# Fitting an antibody Fv to an Enterococcus CAP domain

This site on an Enterococcus CAP domain-containing protein posed a mixed chemical problem: a binder had to cover aromatic and aliphatic side chains while satisfying the polar groups among them. All structures and outcomes below came from computation, and none was measured.

Target sequence: NPVSWDTSLAAAATQRAQQILASNYTIPNNHWSTAGEVLAFYYSAGTDVINAWYTERNMISATGTGHRDWELDPSTTKVGFGYAGQVIVGRSN

Starting Fv: VH: EVQLVQSGAELKKPGESLKISCKASGYRFLMSFMVWVRQMPGEGLEWMGSINNLGSESRYSLSFEGRVTFSVDKSTTTAYLQWSSLKVSDSAIYYCARLDSFISSGFFFDPWGQGTLVTVSS VL: DIVMTQSPSSLSASVGDRVTITCRASQSIGINLNWYQQKPGKAPKVLIYAASNLESGIPSRFSGSGSGSHFTLTISSLQPEDFATYYCQEFRIIPPWTFGQGTKVEIK

The predicted pose of the binder on its target:
């Protein structure tokens, strides 16, 4: 099932990443109830990480592990990522 | 069946080098961090640092920066902790633990290795 | 960096007692706090994540509460297998991930 980039999801993800950065990297209480959201961090700049994740997700949708429930949802057709500092946020429909 | 199996106990003298291992299985090694935790005899848990298995980028706590090195071998899904010159004060149990790179439910160290006892004495 | 301070450092209790352990962070961490249990000779295991979420397989007598800089772990009716050392850990999204110094719960 193909997944396309969605600019509204990416904007929401960026806003969330900025929120986390502004709160000194605390995970917001409502993360745990926000459907279609995943968080991550990396030591280097987020653009390289987003590209690596996107490549890995396309491979993972056939064979992935760990956070597969979010990645394997067959109703998912859109995704967007945003980053701020060392935080990466993913949002899906 | 996610497992972390650490190398066996070590008895060393001050000034010697040492490399201990943590073999991972049962999960996507590259989409996770390996963390290292020290526990000195009779004391609490101390985060030493972590390594991003995908990029092999490390962060060390201030207490350990310059004193230890983390590395990974992606082909064997094995993480390593090494010292170039051991001190008596390095005597402790050393744990490895997994941290998933993505947070969607739960965020904590799990699983942990069984620990490697390192004893450094003259 | 964030300093995590537990109290008490140790306590003695009898089976059936209600036990409360507190953890204080030097800065606000929201609900970004985990609790671990460690028995002698064993690796730690997670009990509670995000201040109050009980991990799968952990008995319901364990509960966590708090937010900001003050957190509590409660064991409502202490059992023989609960005699262990308990650690809180601040767990914001990036390291360092600092542990409290531990609270040893002993049988009396």
């Amino acid at each position: 099932n193909p997944v396309s980039w969605d600019t509204s999801l990416a904007a929401a993800a960026t806003q969330r990443a900025q929120q986390i950065l502004a709160s000194n990297y605390t995970i917001p209480n409502n993360h745990w109830s926000t459907a279609g959201e995943v968080l991550a961090f990396y030591y280097s700049a987020g653009t390289d990480v987003i590209n690596a994740w996107y490549t890995e997700r396309n491979m993972i949708s056939a064979t992935g592990t760990g956070h597969r429930d979010w990645e394997l949802d067959p109703s998912t057709t859109k995704v967007g990522f945003g980053y701020a500092g060392q935080v990466i946020v993913g949002r899906s429909n | 069946e996610v497992q972390l199996v650490q190398s066996g106990a070590e008895l060393k003298k001050p000034g010697e080098s040492l490399k201990i291992s943590c073999k991972a299985s049962g999960y996507r090694f590259l989409m996770s961090f390996m963390v290292w935790v020290r526990q000195m005899p009779g004391e609490g848990l101390e985060w030493m640092g972590s390594i991003n298995n995908l990029g092999s980028e490390s962060r060390y706590s201030l207490s350990f920066e310059g004193r230890v090195t983390f590395s990974v071998d992606k082909s064997t899904t094995t993480a390593y902790l090494q010292w170039s010159s051991l001190k008596v004060s390095d005597s402790a149990i050393y744990y490895c633990a997994r941290l998933d790179s993505f947070i969607s439910s739960g965020f904590f160290f799990d699983p942990w290795g069984q620990g490697t006892l390192v004893t450094v004495s003259s | 960096d964030i300093v995590m301070t537990q109290s008490p450092s140790s306590l003695s209790a009898s089976v059936g007692d209600r036990v409360t352990i507190t953890c204080r962070a030097s800065q606000s961490i929201g609900i970004n706090l985990n609790w671990y249990q460690q028995k002698p000779g064993k690796a730690p295991k997670v009990l509670i994540y995000a201040a109050s979420n009980l991990e799968s397989g952990i008995p319901s007598r364990f509960s966590g509460s708090g937010s900001g800089s003050h957190f509590t772990l409660t064991i409502s009716s202490l059992q023989p297998e609960d005699f262990a050392t308990y650690y809180c850990q601040e767990f914001r999204i990036i390291p360092p991930w600092t542990f409290g110094q531990g609270t040893k719960v002993e049988i009396k």

Numbering runs sequentially along each chain, without an antibody scheme. At the start, heavy Phe102 and Ile103 lay against the target strand around Val38 and Leu39, light CDR3 covered target Tyr25 and Phe41, and heavy CDR2 surrounded target Tyr43. Each mutant was made from, and compared with, the template, meaning the best design so far.

## The aromatic patches

The first mutant combined heavy N52Q, heavy S101D and light I31K. Predicted verdict: an equivalent binder. Heavy residue 52 moved from target Tyr43 to Tyr42, which also hydrogen bonded to heavy Asp101. Light Lys31 largely lost the isoleucine's contact with target Asn29, so gains and losses may have cancelled.

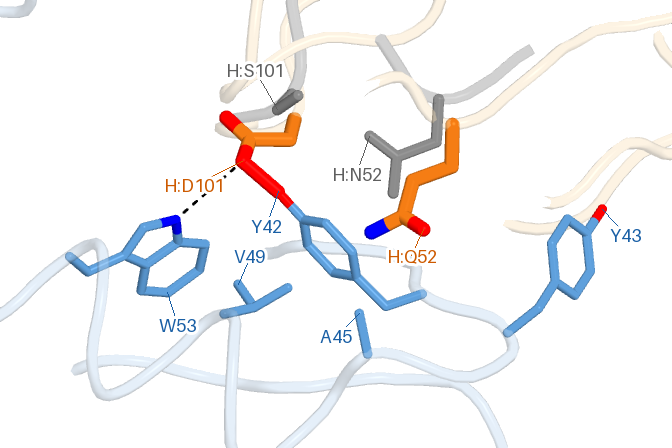
Heavy S101D and N52Q near target Tyr42 and Tyr43, with old side chains gray, new ones orange and target residues blue. Throughout, dashed lines are the polar contacts of just the one model drawn; only those that persist from model to model count as bonds in the text.

Heavy F107W with light A50S rendered the binder neither more nor less potent in the prediction. Their respective contacts with target Ile27 and Trp32 loosened, while heavy Glu57 gained a possibly compensating hydrogen bond to the backbone of target Ser44.

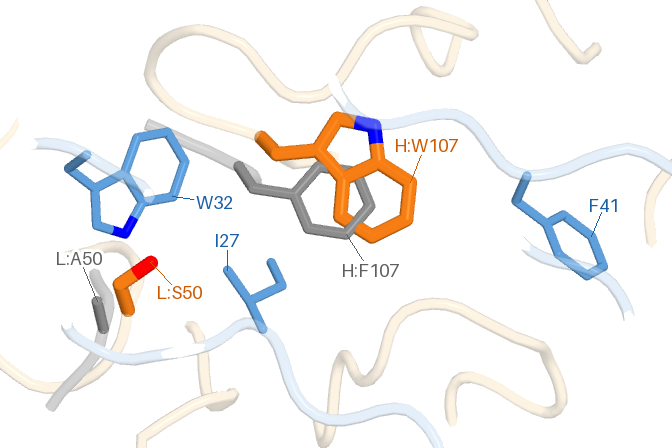
Heavy F107W and light A50S near target Ile27, Trp32 and Phe41.

If I had to sum up the prediction for heavy S50Y in a word, it'd be neutral. The serine's hydrogen bond to target Tyr43 gave way to ring packing against target Phe41, and heavy Phe33 and Asn52 came off Tyr43, apparently an even trade.

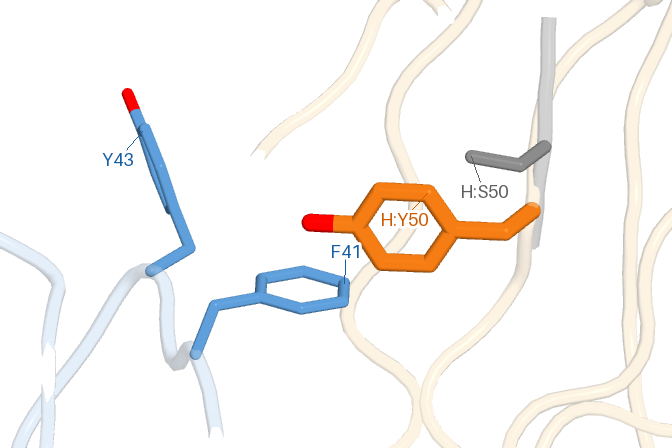
Heavy S50Y beside target Phe41 and Tyr43.

Where heavy S101N was made, computed affinity was preserved. The serine only grazed the target strand from Leu39 to Phe41, and the asparagine extended that light touch to Tyr42 without finding a target partner for its amide.

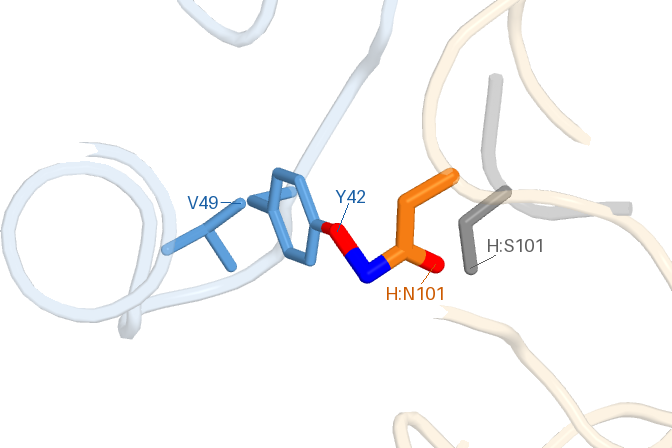
Heavy S101N near target Tyr42 and Val49.

## The light chain loops and their neighbours

The mutant with heavy S58T and light S28G was expected to be just as able to bind. Heavy residue 58 lost a faint contact with target Tyr43, and light residue 28 stayed clear of the target, so both looked peripheral.

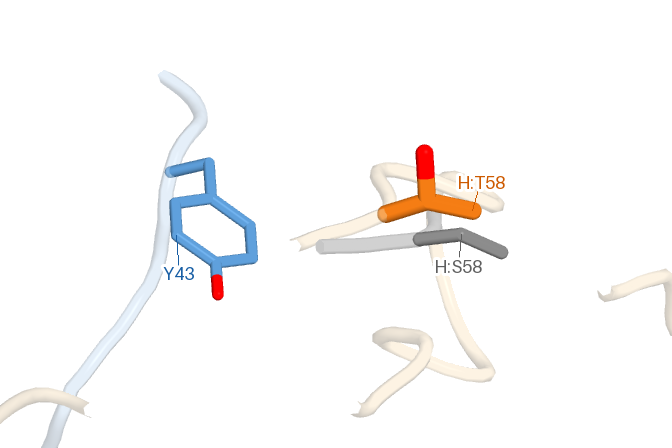
Heavy S58T near target Tyr43.

In silico, the affinity of light G30Y was on par with the template. The glycine had merely brushed target Thr26, whereas the tyrosine lay across Thr26, Pro28 and Asn29. Light Ile94 meanwhile left target Phe41, perhaps offsetting the added surface.

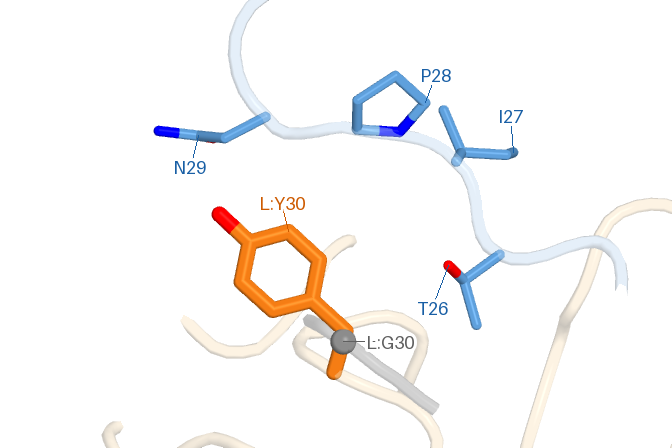
Light G30Y beside target Thr26 through Asn29.

Next came heavy D100L with light F91I and P95V, and the computed verdict was an equivalent binder. The first two positions lost only marginal contacts. Light Pro95 had rested against target Phe41, while the valine met target Tyr42 through packing and a backbone hydrogen bond. The pose shifted, exchanging several heavy chain contacts with target Tyr43 for ones with Tyr42.

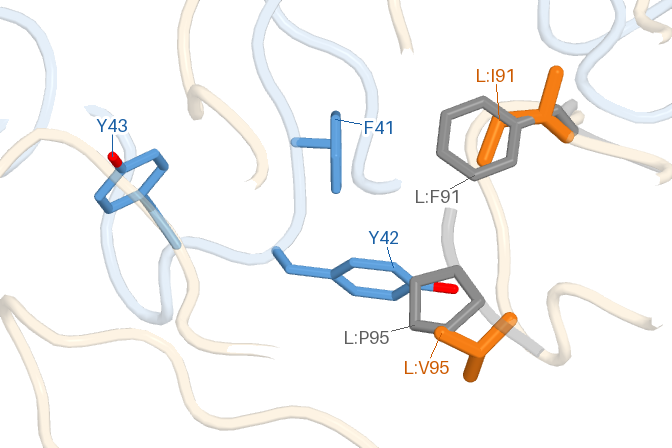
Light P95V and F91I near target Phe41, Tyr42 and Tyr43.

Light Y49I left predicted potency about where it was. This framework tyrosine had leaned on target Trp32, and the isoleucine made no lasting contact, suggesting that the ring was dispensable in this template.

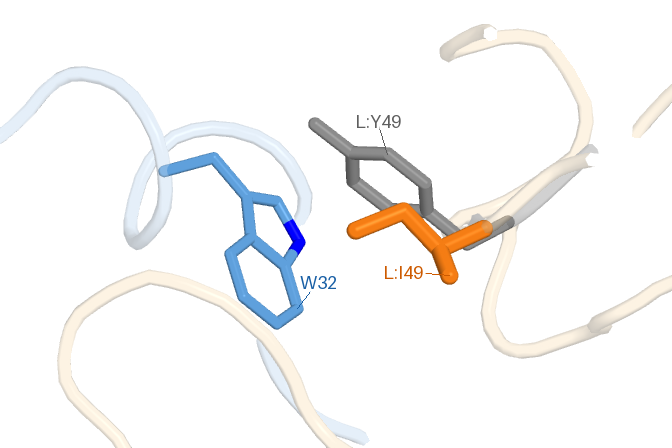
Light Y49I near target Trp32.

For heavy R59Y and F102L with light R92Y, I'd sum up the prediction as far worse. No reliable pose emerged, leaving only the old contacts as evidence. Heavy Arg59 had bonded to the backbone of target Tyr43, heavy Phe102 had sat among target Val38, Ala40, Trp53 and His67, and light Arg92 had hydrogen bonded to target Asn24. A smaller leucine might underfill that pocket, and tyrosine cannot reproduce arginine's hydrogen bonding, but no single substitution could be blamed.

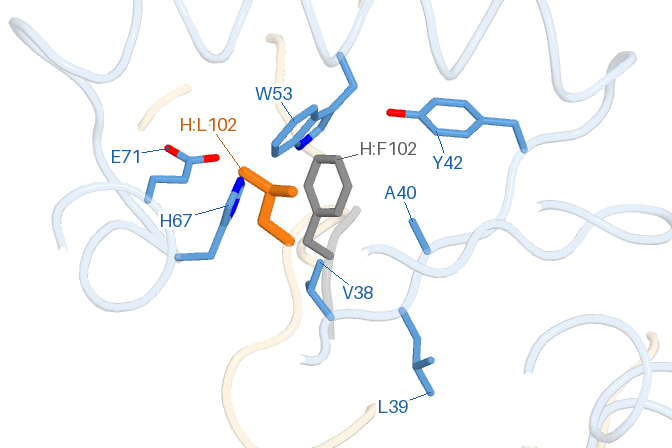
Heavy F102L laid onto the template's pose, among target Val38, Ala40, Trp53 and His67.

## Around target Asn29 and Tyr43

Where light N53R was made, predicted affinity climbed, and this mutant replaced the starting design as the template. The asparagine had made no stable contact, but the arginine hydrogen bonded to target Asn29 and lay against Trp32. Reach probably mattered, along with a flat guanidinium group suited to both an amide and an indole. Elsewhere, heavy Arg28 gained a salt bridge to target Glu71.

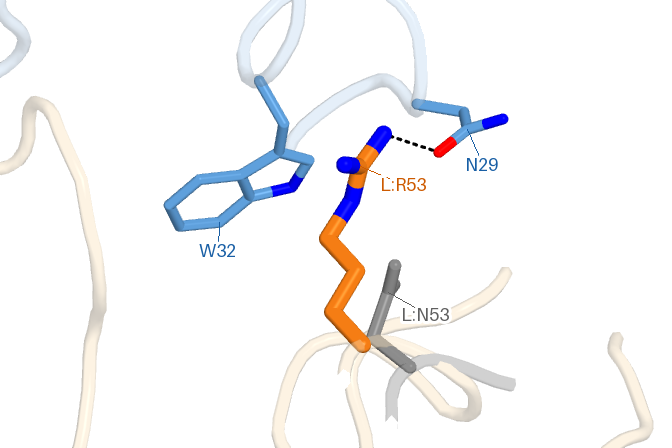
Light N53R beside target Asn29 and Trp32.

Heavy E57N and S105F with light I29V were predicted to leave the binder less able to bind. Heavy Asn57 kept a hydrogen bond to target Ser44 but lost the glutamate's backbone bond and packing there. The other two positions remained marginal contacts. Light Arg53 also lost its bond to target Asn29, so the cost may have arisen on either chain.

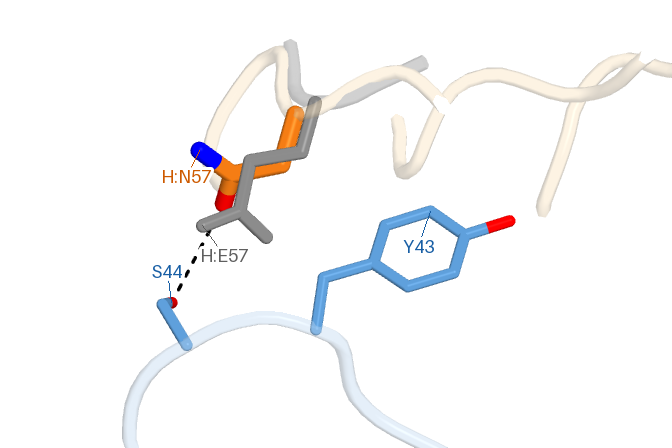
Heavy E57N beside target Tyr43 and Ser44.

With heavy S50T, light R92S and light P95I, affinity in silico declined steeply, and no pose could be trusted. Heavy Ser50 had bonded to target Tyr43, light Pro95 had touched target Phe41, and light Arg92 had spanned target Asn24 to Thr26. Other substitutions at heavy 50 and light 95 had been tolerated, while both mutants lacking light Arg92 fared very badly. That made its loss my main suspect, though it was never tested alone.

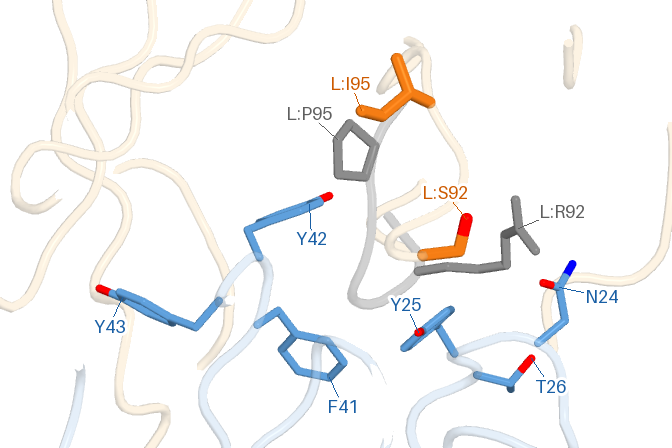
Light R92S and P95I near target Asn24, Tyr25, Thr26 and Phe41.

## Loop supports and heavy CDR2

Heavy D100P was paired with light F91L. Predicted verdict: an improved binder, which became the template. Neither position steadily touched the target before or after, but heavy Arg98 gained a salt bridge to target Asp69, and a backbone hydrogen bond to target His31 passed from heavy Ile103 to Ser104. The earlier mutant containing heavy D100L had also removed the charge without benefit, so altered loop shape seemed the likelier explanation.

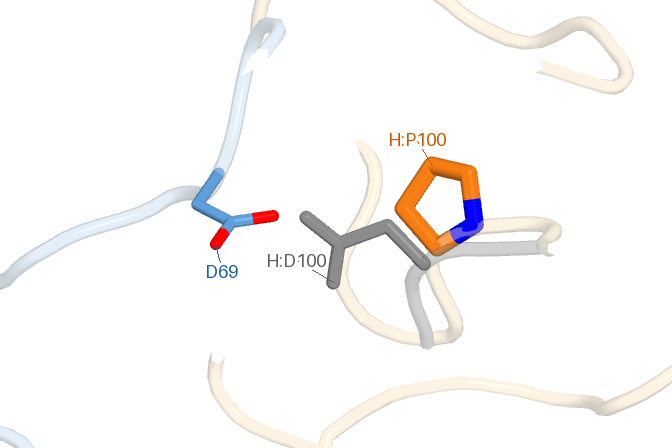
Heavy D100P near target Asp69.

Heavy E57K made the modelled binder neither more nor less potent. The lysine stayed against target Tyr43 but lost the hydrogen bonding to Ser44, suggesting that neither those bonds nor the negative charge was essential.

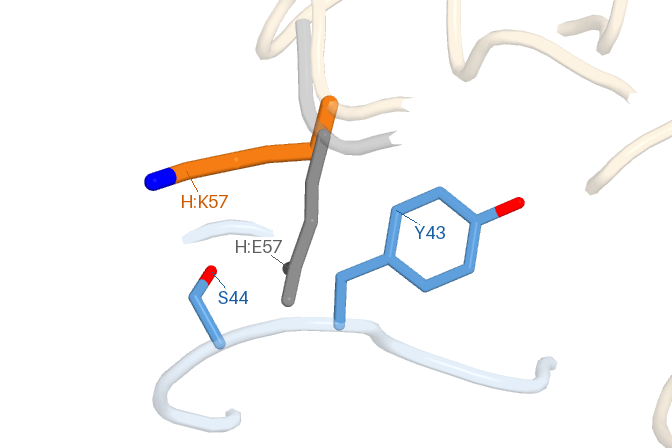
Heavy E57K beside target Tyr43 and Ser44.

My summary of the prediction for light I29K would be much worse. The isoleucine had only skimmed target Thr26 and the lysine made no stable contact, so direct contacts explained little. This position usually points inward to support light CDR1, where burying a charge could distort the loop. Consistent with that, light Ile31 came away from target Asn29.

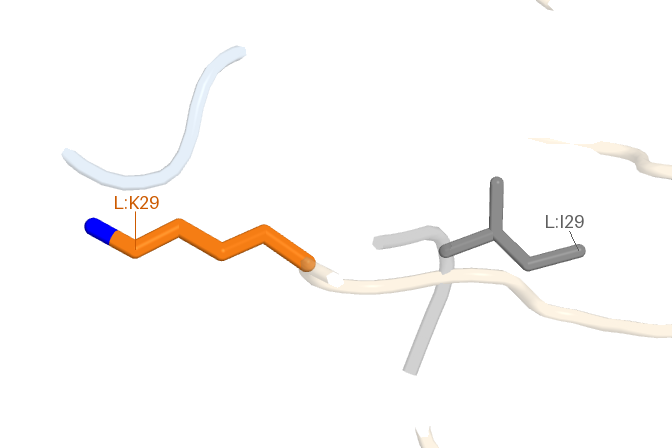
Light I29K, with the old binder laid onto the new pose and no target residue close enough to draw.

Where heavy S32N, N52R and S101A were made together, computed affinity climbed, and all three were kept. Heavy Asn32 hydrogen bonded to target Asp69, which the serine had not reached. Heavy Arg52 traded the asparagine's contact with target Tyr43 for a salt bridge to target Asp48, although heavy Glu57 now sat near that like charge. Heavy Ala101, like the serine, only grazed the target. The new polar pairings plausibly drove the gain, but none was isolated.

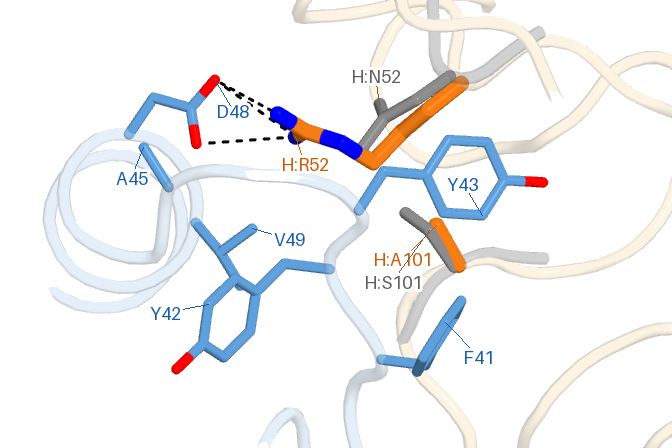
Heavy N52R and S101A near target Phe41, Tyr43 and Asp48.

## The whole interface

The best design carried heavy S32N, N52R, D100P and S101A with light N53R and F91L. It was predicted to bind far better than the start, with moderate confidence in the modelled interface.

Final Fv: VH: EVQLVQSGAELKKPGESLKISCKASGYRFLMNFMVWVRQMPGEGLEWMGSIRNLGSESRYSLSFEGRVTFSVDKSTTTAYLQWSSLKVSDSAIYYCARLPAFISSGFFFDPWGQGTLVTVSS VL: DIVMTQSPSSLSASVGDRVTITCRASQSIGINLNWYQQKPGKAPKVLIYAASRLESGIPSRFSGSGSGSHFTLTISSLQPEDFATYYCQELRIIPPWTFGQGTKVEIK

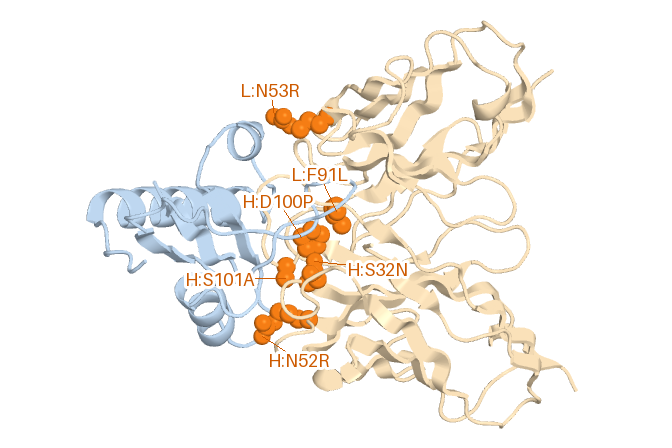
The final complex, with the target pale blue, the binder pale orange and side chains that differ from the start as orange spheres.

The predictions favored keeping a hydrophobic centre: aromatic heavy Phe102 against target Val38 and Trp53, and aliphatic heavy Ile103 and light Ile93 packing and pairing backbones with target Leu39 and Tyr25, respectively. Around it they favored hydrogen bond donors: arginine at light 92 for the backbone of target Asn24, at light 53 for target Asn29 and at heavy 52 for target Asp48, plus heavy Asn32 and Arg98 for target Asp69.

Extra aromatic bulk at heavy 50 or light 30 brought no predicted gain. The clearest thing to avoid was lysine in place of hydrophobic light Ile29. Evidence from combined substitutions also argued against replacing light Arg92 and, less firmly, heavy Phe102 or Arg59.